The starting design is a nanobody directed against an acylphosphatase from Pontibacter. Its structure and those of its variants are predicted, and every effect on binding is calculated, not measured. Residues are numbered sequentially along each chain, not by an antibody scheme.

Target: MENKDKKRVAMRIHGRVQGVFFRASTQGKALELGLYGFVQNEPDGTVYLEAEGKPEALKELEKWAHQGPDRARVEKVEVEEKEGLAGFERFEQRR

Starting nanobody: QVQLVESGGGLVQTGGSLRLSCAASGRTSSIFVMGWFRQAPGKEREFVSSIFWIYGGTFYANSVKGRFTISRDNAKNTVYLQMNSLKAEDTAVYYCAANVEGEGNYDSPEDYDYWGQGTQVTVSS

Modelled complex:
Amino acid sequence: MENKDKKRVAMRIHGRVQGVFFRASTQGKALELGLYGFVQNEPDGTVYLEAEGKPEALKELEKWAHQGPDRARVEKVEVEEKEGLAGFERFEQRR
Amino acid sequence: QVQLVESGGGLVQTGGSLRLSCAASGRTSSIFVMGWFRQAPGKEREFVSSIFWIYGGTFYANSVKGRFTISRDNAKNTVYLQMNSLKAEDTAVYYCAANVEGEGNYDSPEDYDYWGQGTQVTVSS
Repeated sequence: MENKDKKRVAMRIHGRVQGVFFRASTQGKALELGLYGFVQNEPDGTVYLEAEGKPEALKELEKWAHQGPDRARVEKVEVEEKEGLAGFERFEQRR
Repeated sequence: QVQLVESGGGLVQTGGSLRLSCAASGRTSSIFVMGWFRQAPGKEREFVSSIFWIYGGTFYANSVKGRFTISRDNAKNTVYLQMNSLKAEDTAVYYCAANVEGEGNYDSPEDYDYWGQGTQVTVSS
């Protein structure tokens, strides 16, 4: 019973999502769900994240990402499953 | 705007346990993350553990994983550090810290805005 159930996903979150504590909230939510990865602001105004862990935790993070923190207005979440695991050992806030 | 008061330190034998508390007061609704740091004589302040205030996600330094547990009681505005299987190298002044900016990765002193005065933990054989 190795990590056969672990997956890595990327999400790009569109809307009014920068400057509203989206990155910090993502860190807290992901760690609550047992997920590791990173989240960053993108020059195009989106928030980009990658997370890896159990598929059910990743689905919960995606569900949360459609709402975000209270001050966010999320318009679209694009999700892509990535090939292979990156081996993240924490959940980072990147710039 | 946030005050932090640690308690629960003391003298304990190797293999023993202690539970530290940190009570927060003031504008506690602004807290994103609470953390514990420690400083032994002649050393720099080092990260021990952190907990997100709303979601409860936790993170630990490798040297304490499996032995220490951070937890919180939001109704009392208090975080705890349960320290088990204590070793001589755990001897230090333990500091509670709070982040209110929502910036950083919370494993460095620079990521924290408010600090307590510290509580001494001494582990002897």

The nanobody sits on a target helix, where Phe52 and Tyr55 of CDR2 flank the target's Gly28. To either side, the binder's Phe32 (CDR1) rests on the loop residue Phe21, and its Phe59 (CDR2) on Arg90. CDR3 supplies the polar contacts: Gly102, Gly104 and Asn105 hydrogen-bond with the target's Gln27, Arg90 and Gln93 between them, while Glu103 forms salt bridges with the target's Arg23 and Arg95, and Asp107 with Arg90. This design is the initial running best.

The N105V variant is a far poorer predicted binder. The binder's Asn105 ties the target's helix to a neighboring strand, hydrogen-bonding to Gln27 and the Gln93 backbone, lying against Glu92, and reaching Arg90 through its own backbone. Valine has no polar side-chain group, which probably explains why the variant cannot be placed reliably on the target.

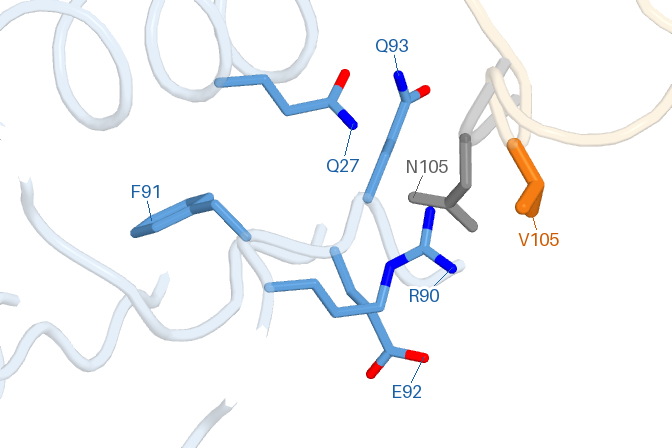
N105V laid onto the earlier design's pose near target Gln27, Arg90 and Gln93, with the old side chain gray, the new one orange and target residues blue. In every panel, a dashed line is a polar contact in that particular model; only those that persist from model to model count as bonds in the text.

With F52L, predicted affinity decreases sharply. The binder's Phe52 covers Gln27, Gly28 and Leu31 on the target helix, where the absence of a side chain at Gly28 leaves room for a flat ring. Leucine is hydrophobic but smaller and branched, and the variant has no dependable binding mode.

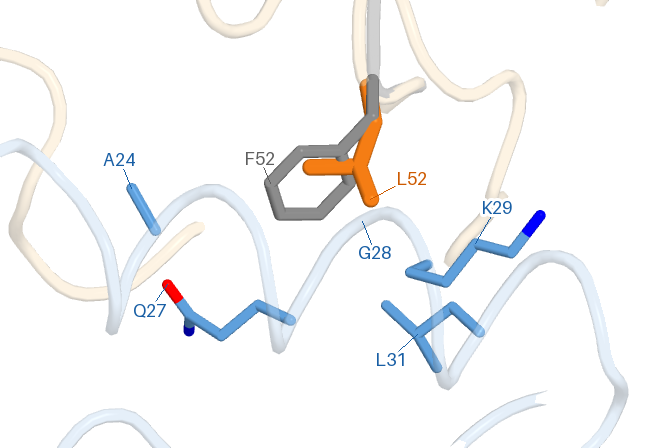
F52L laid onto the earlier design's pose, beside target Gln27, Gly28 and Leu31.

Y55W is strongly disfavored by the calculation. The binder's Tyr55 lies along the target's Ser25, Gly28 and Lys29. Tryptophan's larger ring system may fit poorly here, although the placement is too uncertain to show a clash.

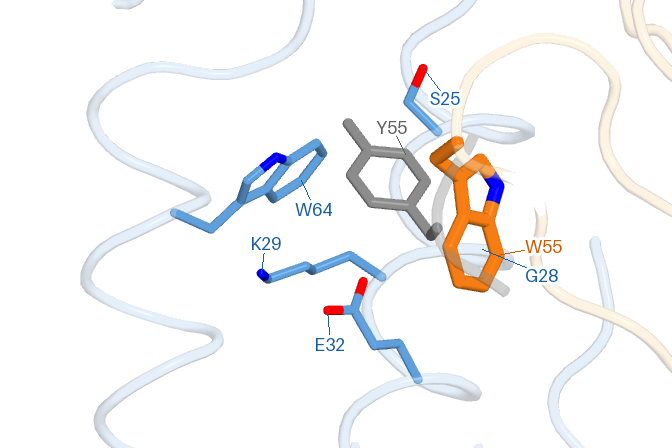
Y55W with target Ser25, Gly28, Lys29 and Trp64.

Y55F gives a poorer predicted binder, by a smaller margin. The ring that meets the target's Ser25, Gly28 and Lys29 remains and only the hydroxyl goes, suggesting that this group contributes. The variant's position on the target is again uncertain.

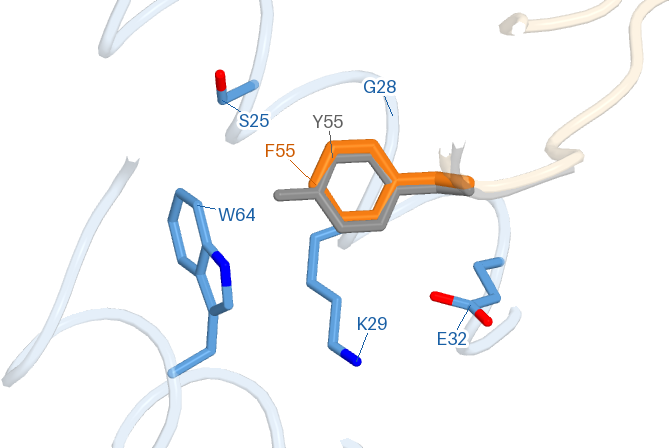
Y55F beside Ser25, Gly28 and Lys29 of the target.

Predicted affinity decreases steeply with D107E. The binder's Asp107 pairs with the target's Arg90, and glutamate keeps the charge while adding a methylene group. No convincing complex emerges, so the salt bridge, or the CDR3 shape that supports it, may depend on the shorter side chain.

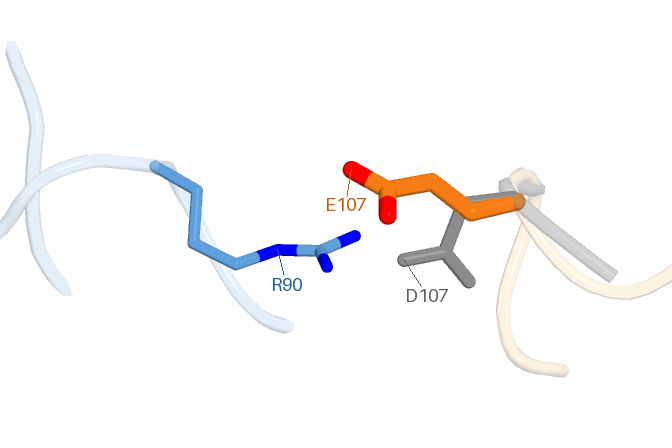
D107E laid onto the earlier design's pose, with target Arg90.

The F59I variant is a better predicted binder. Whereas Phe59 leans on the target's Arg90, Ile59 meets Leu31, the helix residue also touched by the binder's Phe52. This pairing of aliphatic side chains plausibly outweighs the accompanying loss of the hydrogen bond from the binder's Asn105 backbone to Arg90. The variant becomes the running best.

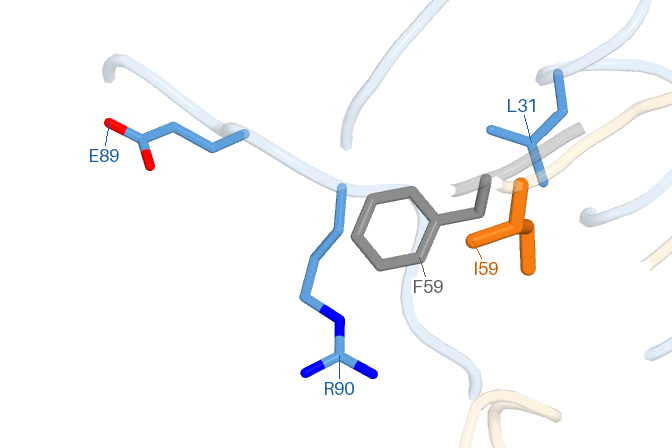
F59I with target Leu31, Glu89 and Arg90.

E101W+Y106D, made on this new background, is heavily disfavored by the calculation. Both CDR3 residues are peripheral beforehand, Glu101 grazing the target's Phe21 and Tyr106 brushing Ala24, Gln27 and Gln93. Moving bulk and charge around the loop might disturb its hydrogen bonds, but the variant has no reliable placement and the two effects cannot be separated.

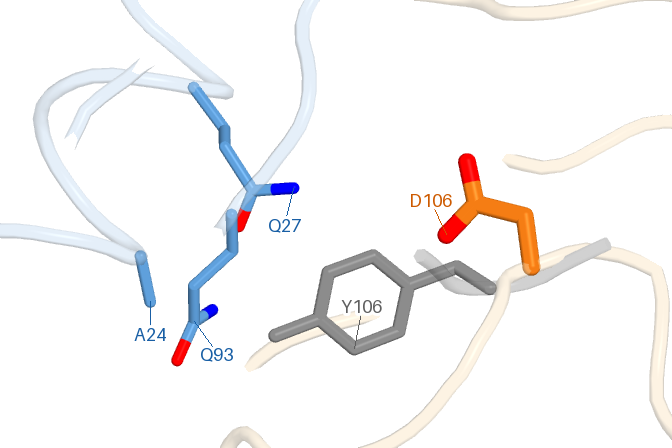
Y106D laid onto the earlier design's pose, near target Ala24, Gln27 and Gln93.

F52M makes a much poorer predicted binder, with no well-defined pose. Methionine is nonpolar and flexible, but lacks the rigid face that Phe52 presents to the target's Gln27, Gly28 and Leu31. As with leucine, hydrophobicity alone appears insufficient.

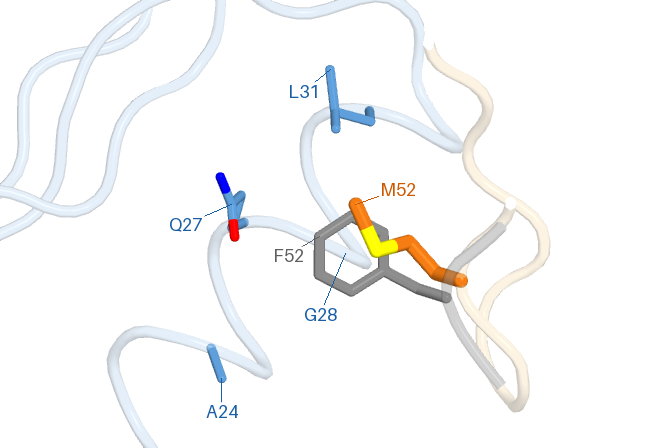
F52M beside target Ala24, Gln27, Gly28 and Leu31.

For F52S, predicted affinity also decreases greatly. A small polar side chain would leave most of the target's Gln27, Gly28 and Leu31 patch uncovered, consistent with the absence of a trustworthy complex.

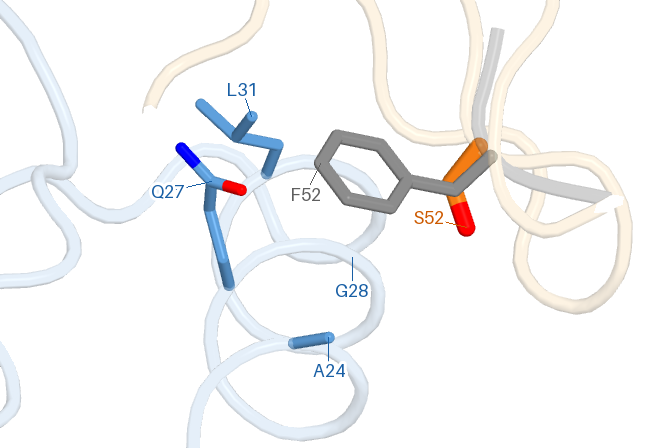
F52S with Gln27, Gly28 and Leu31 of the target.

The calculation strongly disfavors I31T+T58P and leaves its binding mode unresolved. The binder's Ile31, in CDR1, has no persistent contact with the target, and Thr58, in CDR2, only skims Leu31, so lost contacts offer little explanation. Proline removes a backbone NH and could distort CDR2, but neither change is tested alone.

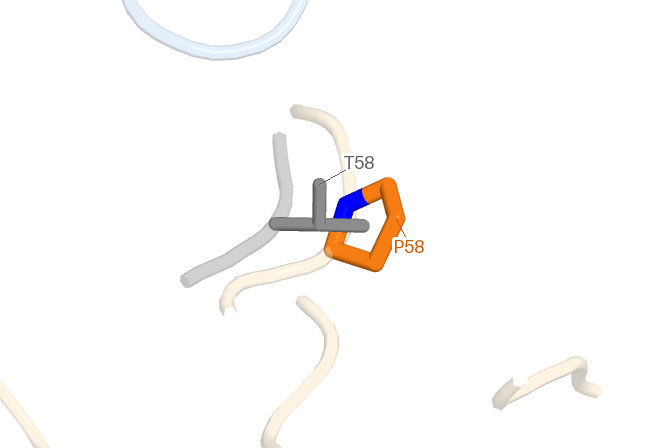
T58P, with no target residue near enough to be drawn.

T58K leaves predicted affinity essentially unchanged. Like threonine, the binder's Lys58 makes only glancing contact with the target's Leu31, so the position seems able to accept a long, charged side chain without benefit. The running best keeps Thr58.

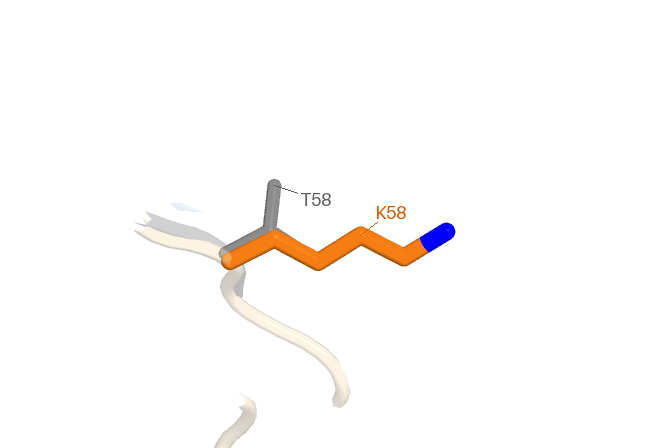
T58K, with no target residue within drawing range.

The Y55S variant is a considerably poorer predicted binder. In the running best, Tyr55 hydrogen-bonds to the target's Ser25 and lies against Ser25, Gly28, Lys29 and Trp64. Serine touches only Gly28, forming a hydrogen bond to its backbone. CDR3 adjusts too: the Gly104 backbone trades the target's Gln27 for Gln93, while the binder's Tyr106 settles against Gln27 and hydrogen-bonds to Gln93. On this background, the new contacts apparently do not make up for those lost.

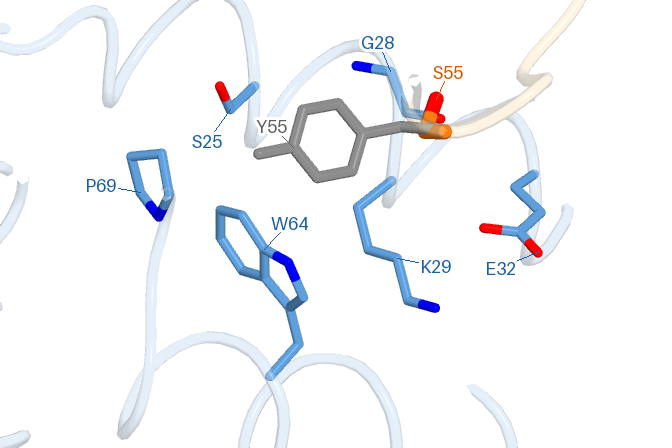
Y55S with target Ser25, Gly28, Lys29 and Trp64.

Y55F+E101Q is disfavored by the calculation. The binder's Phe55 still rests on the target's Ser25 and Gly28, but loses tyrosine's hydrogen bond to Ser25 and its contacts with Lys29 and Trp64. Gln101, like the glutamate it replaces, scarcely reaches the target's Phe21. The earlier result for Y55F alone makes the missing hydroxyl a likely cause, though E101Q may contribute.

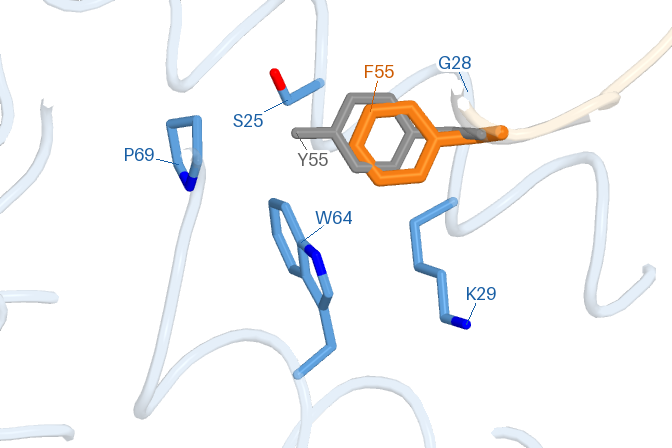
Y55F among target Ser25, Gly28, Lys29 and Trp64.

With F32L, predicted affinity increases. The binder's Leu32 rests on the target's Phe21 just as Phe32 does, so the contacts do not explain the gain, though the smaller side chain may fit more easily against that ring. This change joins F59I in the running best.

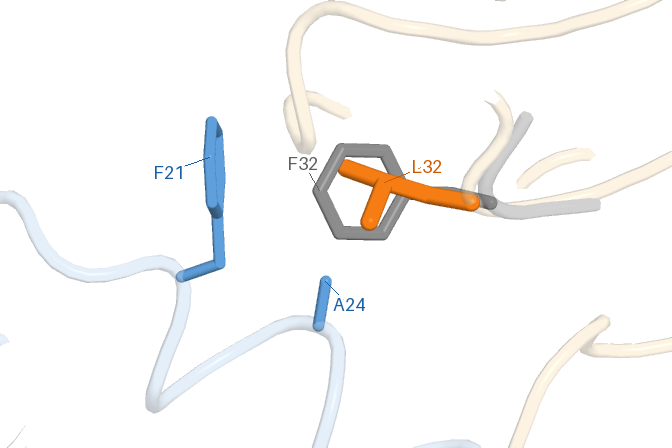
F32L beside target Phe21 and Ala24.

F52R is a far poorer predicted binder and cannot be positioned with confidence. It replaces the ring over the target's Gln27, Gly28 and Leu31 with a long, charged side chain. None of these residues offers an opposite charge, and burying arginine there would probably be costly.

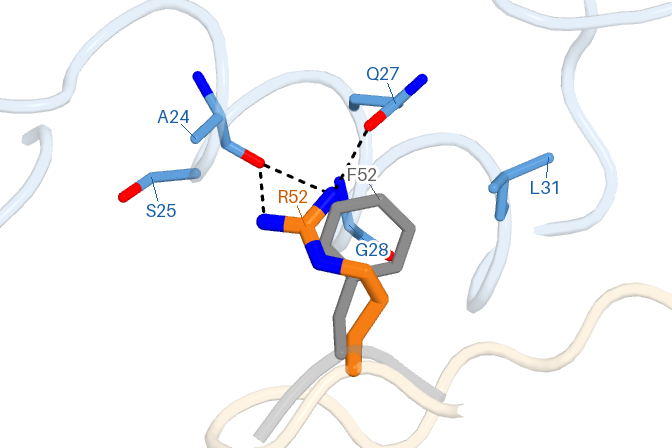
F52R with target Gln27, Gly28 and Leu31.

W53I+Y55S is favored by the calculation and becomes the running best. Neither tryptophan nor isoleucine at binder position 53 contacts the target consistently. Ser55 again gives up tyrosine's contacts with the target's Ser25, Lys29 and Trp64, while touching Gly28 and hydrogen-bonding to its backbone; the binder's Gly57 loses its own backbone hydrogen bond to Gly28. Since Y55S alone is strongly disfavored on the earlier background, its effect appears to depend on context. Ile53 may let CDR2 settle differently, but Leu32 is now present too, and no variant isolates W53I.

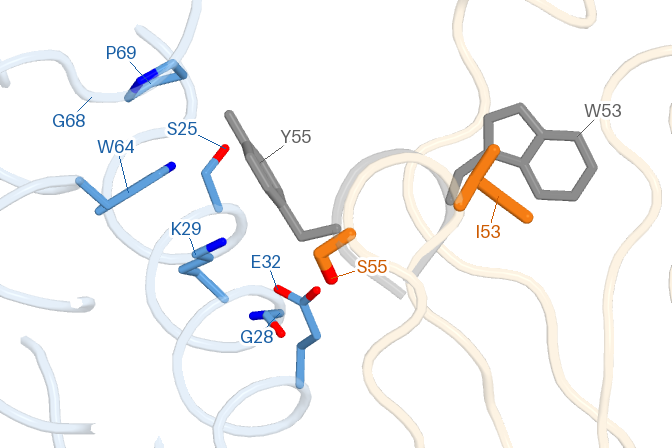
W53I+Y55S near target Ser25, Gly28, Lys29 and Trp64.

The best design overall carries F32L+W53I+Y55S+F59I. It is a far better predicted binder than the starting nanobody, and its interface is modelled with confidence.

Final nanobody: QVQLVESGGGLVQTGGSLRLSCAASGRTSSILVMGWFRQAPGKEREFVSSIFIISGGTIYANSVKGRFTISRDNAKNTVYLQMNSLKAEDTAVYYCAANVEGEGNYDSPEDYDYWGQGTQVTVSS

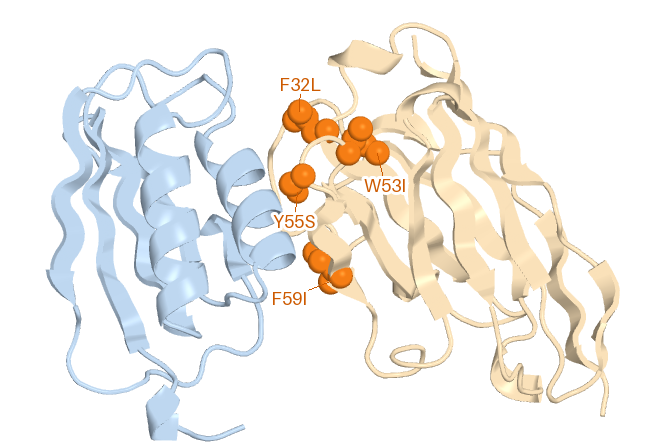
The final complex, with the target pale blue, the binder pale orange and the side chains that differ from the start as orange spheres.

On this target, the predictions favor a binder that covers the helix at Gln27, Gly28 and Leu31 with a flat aromatic ring. Phe52 fills that role, and leucine, methionine, serine and arginine all lower predicted affinity sharply. On either side, aliphatic residues are preferred to phenylalanine, with the binder's Leu32 against the target's Phe21 and its Ile59 against Leu31. Position 55 seems to suit a hydroxyl-bearing side chain: tyrosine is favored over phenylalanine and tryptophan, while serine, bonded to the target's Gly28 backbone, is favored only in the design that also has Ile53 and Leu32.

The predictions also favor keeping CDR3 intact. The Gly102 and Gly104 backbones and Asn105 hydrogen-bond with the target's Gln27 and Gln93 between them, Tyr106 lies against Gln27, and the acidic Glu103 and Asp107 pair with the target's Arg23 and Arg90, respectively. Valine at binder position 105 and the longer glutamate at 107 are best avoided, as are the combinations E101W+Y106D and I31T+T58P, even though those pairs alter residues that have little contact with the target beforehand.